The protein component of ribonuclease P from Actinomycetes poses an awkward chemical problem. The site in question is crowded with arginines, long, flexible and comfortable in water, with only a few hydrophobic side chains scattered among them. A minibinder has to find one defined position on that mobile, charged surface.

The target sequence was: MLSAAHRLRDGATFREAIRRGRRAGRQTLVVHLLVGEPVASQPARVGFVVSRAVGNAVIRNQVKRRLRHLAREHVSSLPGSAVLVVRALPPAANASAAELARDLERCLLRVGAEVTG

The 94-residue starting binder was: WRFTEVFDKDGDMVLDLYMIPDEEGSGKGFISSGFSPKINEEELERSKKALKEAVEEAEKEIKNKKFVKELKRRVKEAVKEMEKAVEENKKANQ

In silico complex, binder last:
Amino acid sequence: MLSAAHRLRDGATFREAIRRGRRAGRQTLVVHLLVGEPVASQPARVGFVVSRAVGNAVIRNQVKRRLRHLAREHVSSLPGSAVLVVRALPPAANASAAELARDLERCLLRVGAEVTG
Amino acid sequence: WRFTEVFDKDGDMVLDLYMIPDEEGSGKGFISSGFSPKINEEELERSKKALKEAVEEAEKEIKNKKFVKELKRRVKEAVKEMEKAVEENKKANQ
Repeated sequence: MLSAAHRLRDGATFREAIRRGRRAGRQTLVVHLLVGEPVASQPARVGFVVSRAVGNAVIRNQVKRRLRHLAREHVSSLPGSAVLVVRALPPAANASAAELARDLERCLLRVGAEVTG
Repeated sequence: WRFTEVFDKDGDMVLDLYMIPDEEGSGKGFISSGFSPKINEEELERSKKALKEAVEEAEKEIKNKKFVKELKRRVKEAVKEMEKAVEENKKANQ
């Protein structure tokens, strides 16, 4: 489970990450990564978007739970003060755990591969 | 929350349009878009079609006409920038 310290809870920060963050997408999901000042920073925070287009409430909760589990394995690798938003796309509803994991890893690589700051 | 996405043959995203409509008039809506700088002509045509469909759907579903007008303006600018990128990529590959 993703710990409470790593959960994104502020809507304004959530929207800023989507608007200004680096963006990468695959078939099942998109990630947005916004890196702030790293000094004396909070732990990285992660938020999730699973819209009605993905499915009903049961399906959306299942997808969110699976994404939260997968993100836990990567959160300690993020820079301090980072905000990560993971958006599920409709194919996520029928994707295998392996497909979700590969897409997440690919996206994280693409938004993090050019980190110089 | 509404999405439009286009992907290349390798499954990487070429175009993304994401929006939160301001249907309640709160001033809290926003529009975010991006495209791959390596976009090619086939991907441009698919992206233009996807954006046209997104605008048509927004015109039918979103009551805030000022928000829809801004969406149209942003889409027009994005298409212009994508067209420029395609032309620059053609020069780089000559």

All structures and effects on binding came from a computer model, and none was measured. The starting binder could not be placed on the target with any certainty.

Round 1 made the swap E5I in the binder's first strand, where the glutamate had no reliable contacts to read. The variant was predicted to bind worse and was dropped. Its position was uncertain too, so contacts could not explain the loss.

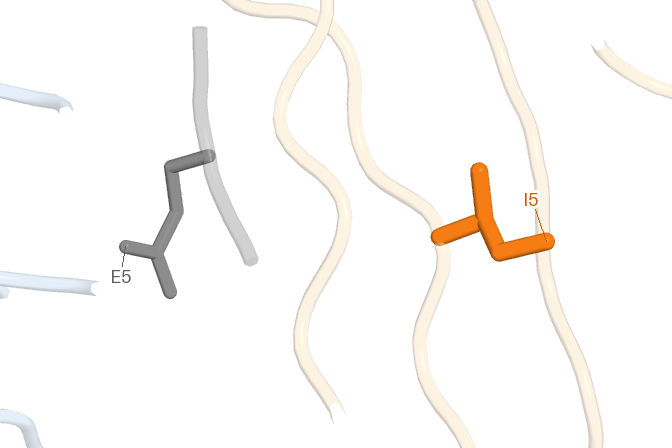
The E5I swap, with the old binder laid onto the new pose, the old side chain gray and the new one orange; target residues, blue in the close-ups, are too distant to be drawn here. Here and below, any dashes link polar atoms that lie close in one sampled model; a bond that most other predictions lack is treated as absent in the text.

Round 2 tried I20L in the second strand, again with no known partners for the old residue. Predicted binding stayed about level, and the isoleucine was kept. Exchanging one aliphatic isomer for another left the pose unresolved.

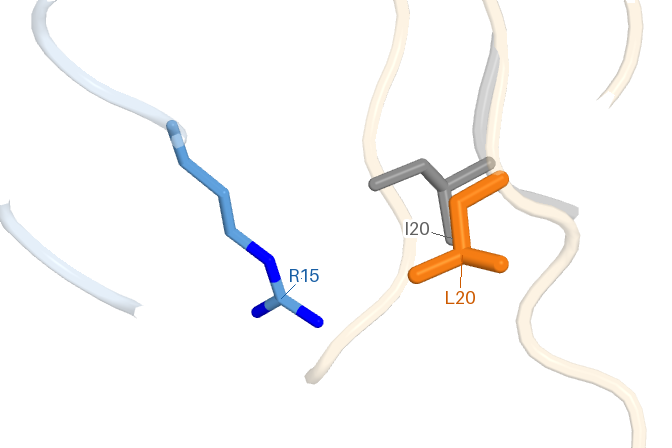
The binder's I20L swap, shown with target R15.

Round 3 put a charge in place of a third-strand ring, F30R, whose contacts were likewise unknown. This design was predicted to bind worse and was set aside. It had no settled pose either, though an added positive charge would plausibly suit such a basic site poorly.

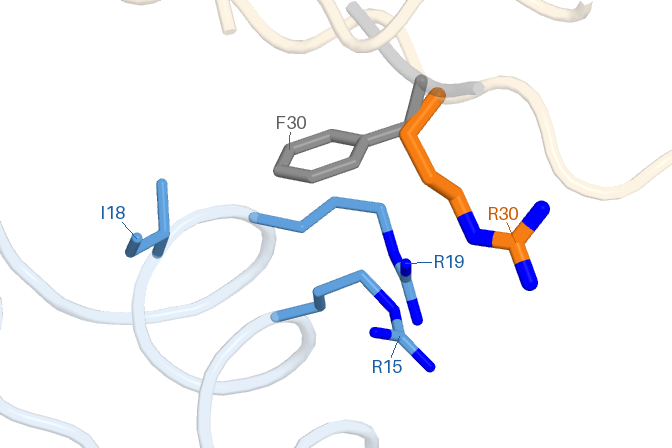
F30R with target R15, I18 and R19.

Round 4 enlarged a first-strand ring of the still unplaced binder with F3W. The variant was predicted to bind far better and became the best design so far. It now had a defined pose, with W3 resting against target S51, A53, L89 and P90. The broader indole probably covered enough of this uncharged patch to settle the binder there.

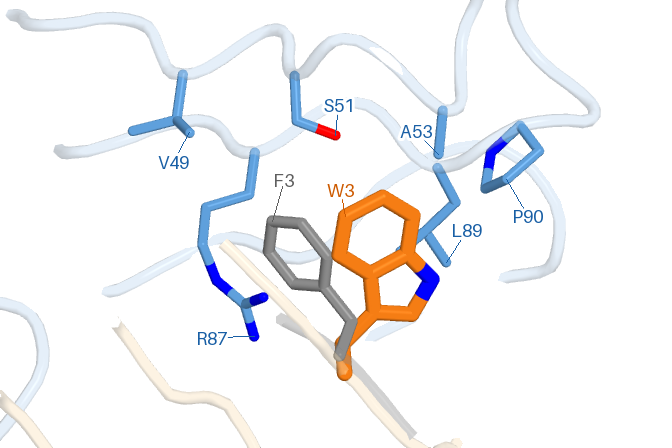
F3W among target V49, S51, A53, R87, L89 and P90.

Round 5 combined D10T and D16N. The backbone of binder D10, in a loop, hydrogen-bonded to target R26. D16, in the second strand, lay against target R23, hydrogen-bonded to it through the backbone, and formed salt bridges with R23 and R87. Predicted binding was far worse, and both aspartates stayed. The variant lost its defined pose, perhaps because it offered the arginines less negative charge, but the two swaps' effects could not be separated.

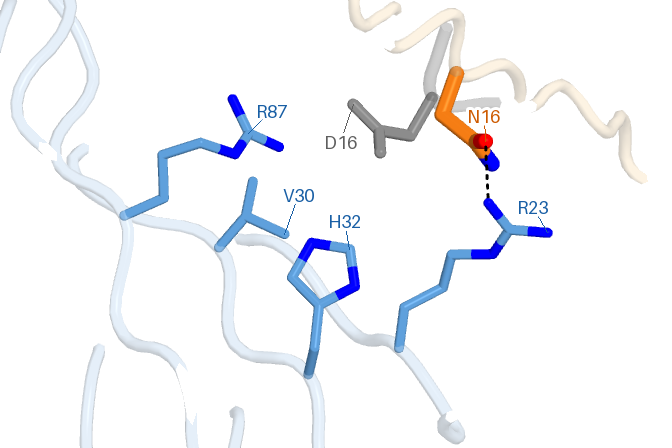
D16N with target R23, V30, H32 and R87.

In round 6, Y18E replaced a second-strand tyrosine that leaned on target I18 and R87. The design was predicted to bind far worse and was discarded. No dependable pose remained. The ring probably supplied a broad surface for the isoleucine and the arginine to lie against, which glutamate could not replace despite its complementary charge.

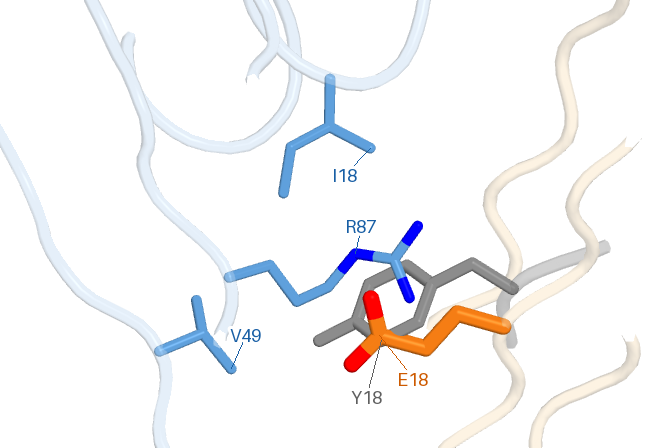
Y18E with target I18, V49 and R87.

Round 7 reversed a loop charge with K28D, where the lysine's backbone had hydrogen-bonded to target R15. The prediction was for worse binding, so the lysine stayed. D28 made no consistent contact with the target. Since the original bond used the main chain, the aspartate may have altered how the loop sat.

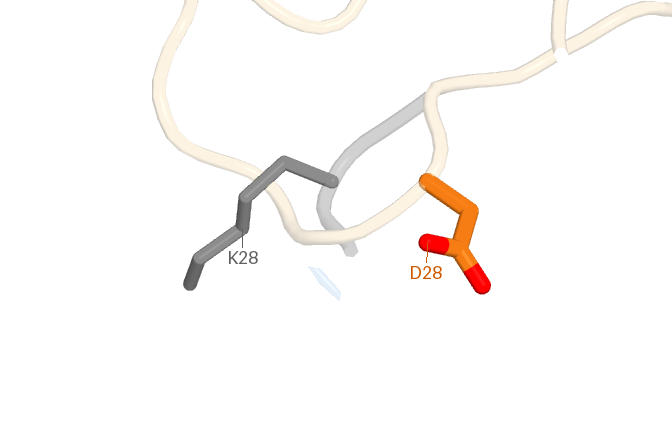
K28D, with the old binder laid onto the new pose and no target residue near enough to draw.

Round 8 changed the binder's N-terminal residue, which lay against target V49 and S51, with W1D. Predicted to bind far better, this became the best design so far, carrying F3W with it. D1 hydrogen-bonded to target S51, and binder E5 gained a salt bridge with target R87. A small polar residue at the tip may have let the first strand seat more favorably, while adding charge complementary to the site.

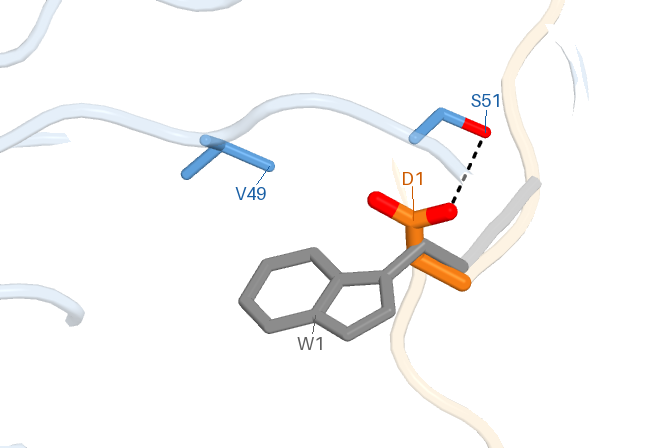
W1D beside target V49 and S51.

Round 9 tested M13E. This loop methionine nestled against target R23, A24, G25 and V30, and shared a main-chain hydrogen bond with G25. Binding was predicted to be far worse, and the swap was rejected. The binder could no longer be placed reliably. Methionine probably fitted a largely nonpolar spot on the target's strands, where a carboxylate would pay heavily for shedding water.

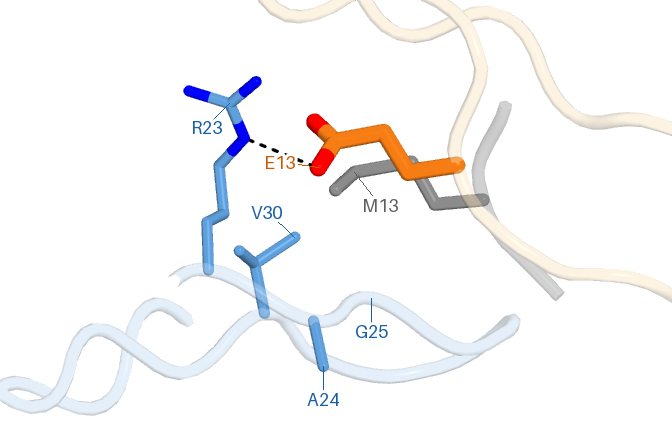
M13E with target R23, A24, G25 and V30.

Round 10 paired G11E with S33Q. The loop glycine only grazed target G25, R26 and Q27, while the third-strand serine hydrogen-bonded through its backbone to target R23. The pair was predicted to bind far worse, and neither swap was kept. The pose again became uncertain. The loop may need glycine's small size or backbone freedom, but the glutamine could also have been responsible.

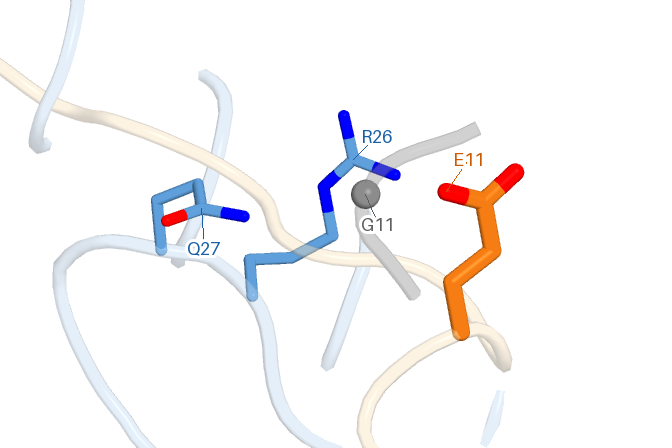
G11E with target R26 and Q27, the variant laid onto the earlier design's pose.

Round 11 brought together W3S and S33I. Binder W3 by then contacted target S51, A53 and P90, and S33 still had its backbone bond to target R23. This variant was predicted to bind better and became the best design so far, with W1D retained. S3 just brushed target R87 and L89, and I33 made only glancing contact with R23. Elsewhere, binder D1 settled against target S51 and binder E5 against target L89, while binder S32 lost its packing with target I18.

The sparse contacts of the new residues did not explain the gain, and neither swap could be credited alone. Evidently the tryptophan that helped in round 4 was dispensable in this setting, possibly because D1 and E5 now held the first strand in place.

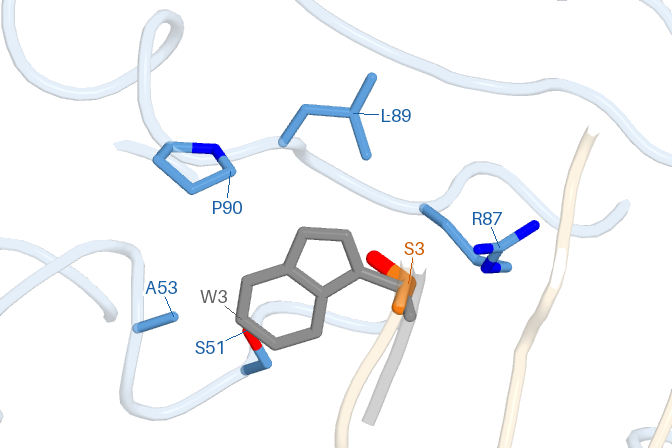
W3S with target S51, A53, R87, L89 and P90.

Round 12 made the single swap D16Q, at the aspartate that lay along target R23 and paired with the charges of R23 and R87. It was predicted to bind worse and was not adopted. Q16 hydrogen-bonded to target R23 and H32, but the salt bridges were gone, as was the packing of binder D1 with target S51 and binder F7 with target Q27. Neutral hydrogen bonds seemed an incomplete substitute for charge pairing.

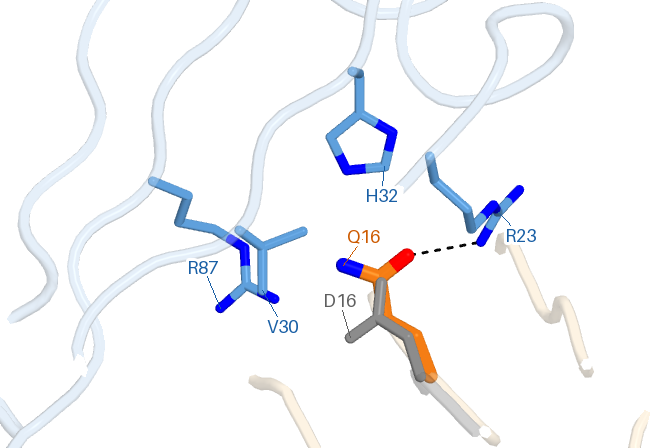
D16Q with target R23, V30, H32 and R87.

Round 13 cut the same salt-bridging aspartate back to a methyl group with D16A. The model predicted far worse binding than for the best design so far, and D16 remained. Alanine scarcely reached target R23 and R87, and binder F7 again lost its hold on target Q27. This suggested an order of preference between these arginines: a carboxylate first, then a side chain that could at least hydrogen-bond, then one with no polar group. Round 5 was compatible with that, although its second swap clouded the comparison.

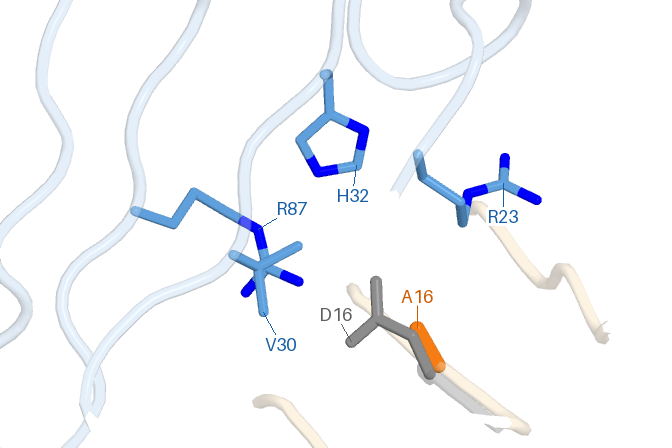
D16A with target R23, V30, H32 and R87.

Round 14 introduced A92E in the binder's second helix, where the alanine had no regular partner on the target. Predicted binding was essentially unchanged, and the swap was left behind. The glutamate found no partner either, suggesting that extra negative charge did little away from the interface.

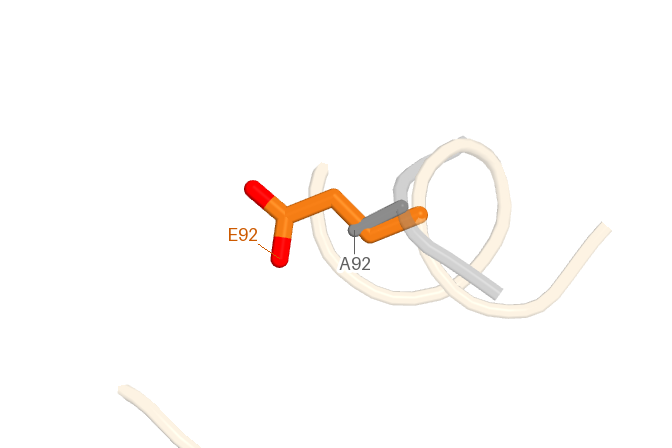
A92E, with no target residue close enough to be drawn.

In round 15, E5Q neutralized the glutamate that formed a salt bridge with target R87 and rested on L89. The variant was predicted to bind about as well, and E5 stayed. Q5 kept the L89 contact without the salt bridge, so that ion pair apparently contributed little. Isoleucine had fared worse here in round 1, hinting that a long polar side chain suited the position, though that comparison involved a different, unplaced binder.

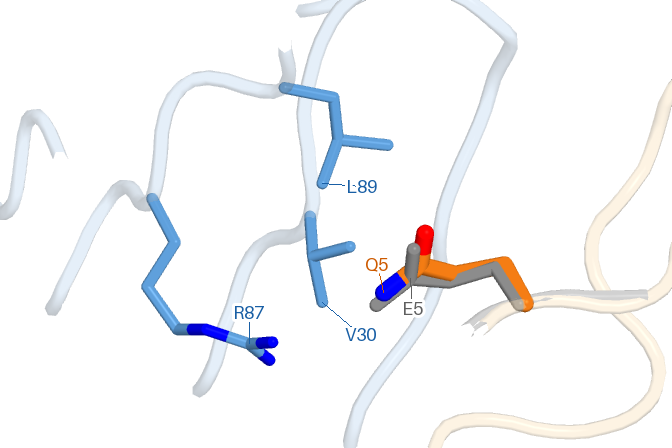
E5Q with target V30, R87 and L89.

Round 16 tried K28R at the loop lysine whose backbone bonded to target R15. It made no appreciable difference to predicted binding, and the lysine was retained. R28 preserved the same bond. Either long, basic side chain seemed able to support a loop arrangement that aspartate had not.

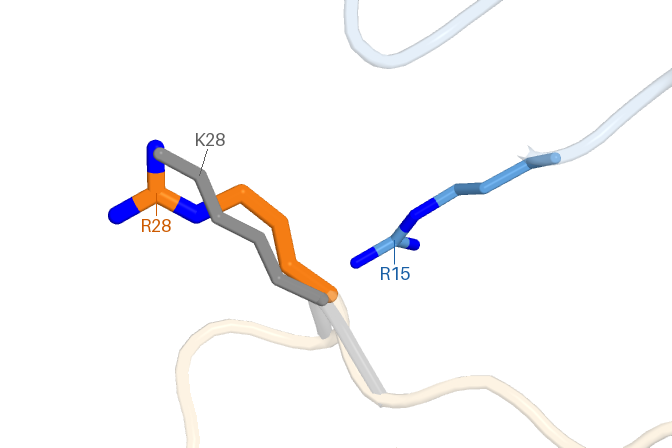
K28R beside target R15.

The best design overall came from round 11. It differed from the start by W1D, F3S and S33I, had a confidently modelled interface, and was predicted to bind far better than the starting binder.

Its sequence was: DRSTEVFDKDGDMVLDLYMIPDEEGSGKGFISIGFSPKINEEELERSKKALKEAVEEAEKEIKNKKFVKELKRRVKEAVKEMEKAVEENKKANQ

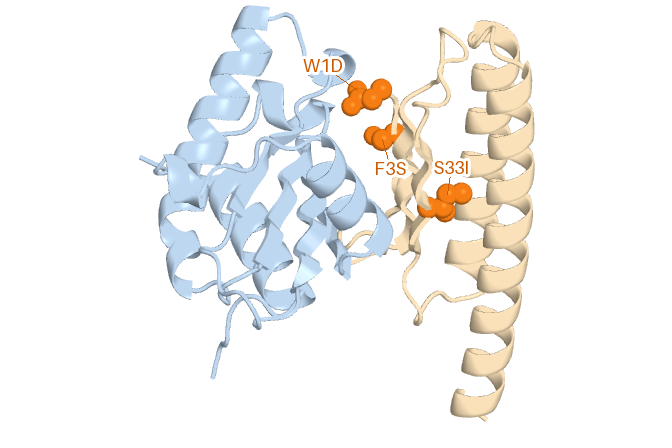
The whole final complex, with the target pale blue, the binder pale orange and the side chains that differ from the start as orange spheres.

Taken together, the predictions favored a binder that combined well-placed acids with close packing. The clearest preferences were for aspartate at binder position 16, between target R23 and R87; for the nonpolar methionine at 13, against target R23 to G25 and V30; and for the aromatic tyrosine at 18, against target I18 and R87. In the final model, binder F30 also lay against target R15, I18 and R19. Further contacts came from positions never varied: binder D12 formed salt bridges with target R26, R106 and R110, binder F7 rested on target R26 and Q27, and binder S32 hydrogen-bonded to target R23 and the backbone of I18.

Around that core, the predictions favored a small acid over tryptophan at binder position 1, accepted glutamate or glutamine at 5 and lysine or arginine at 28, and supported serine at 3 and isoleucine at 33 as a pair. They argued against neutralizing D16, putting arginine at 30 or isoleucine at 5, and combining G11E with S33Q. They also argued against adding acids simply because the target was basic, since predicted binding suffered when a carboxylate displaced the packing side chains at 13 and 18 or the loop lysine at 28.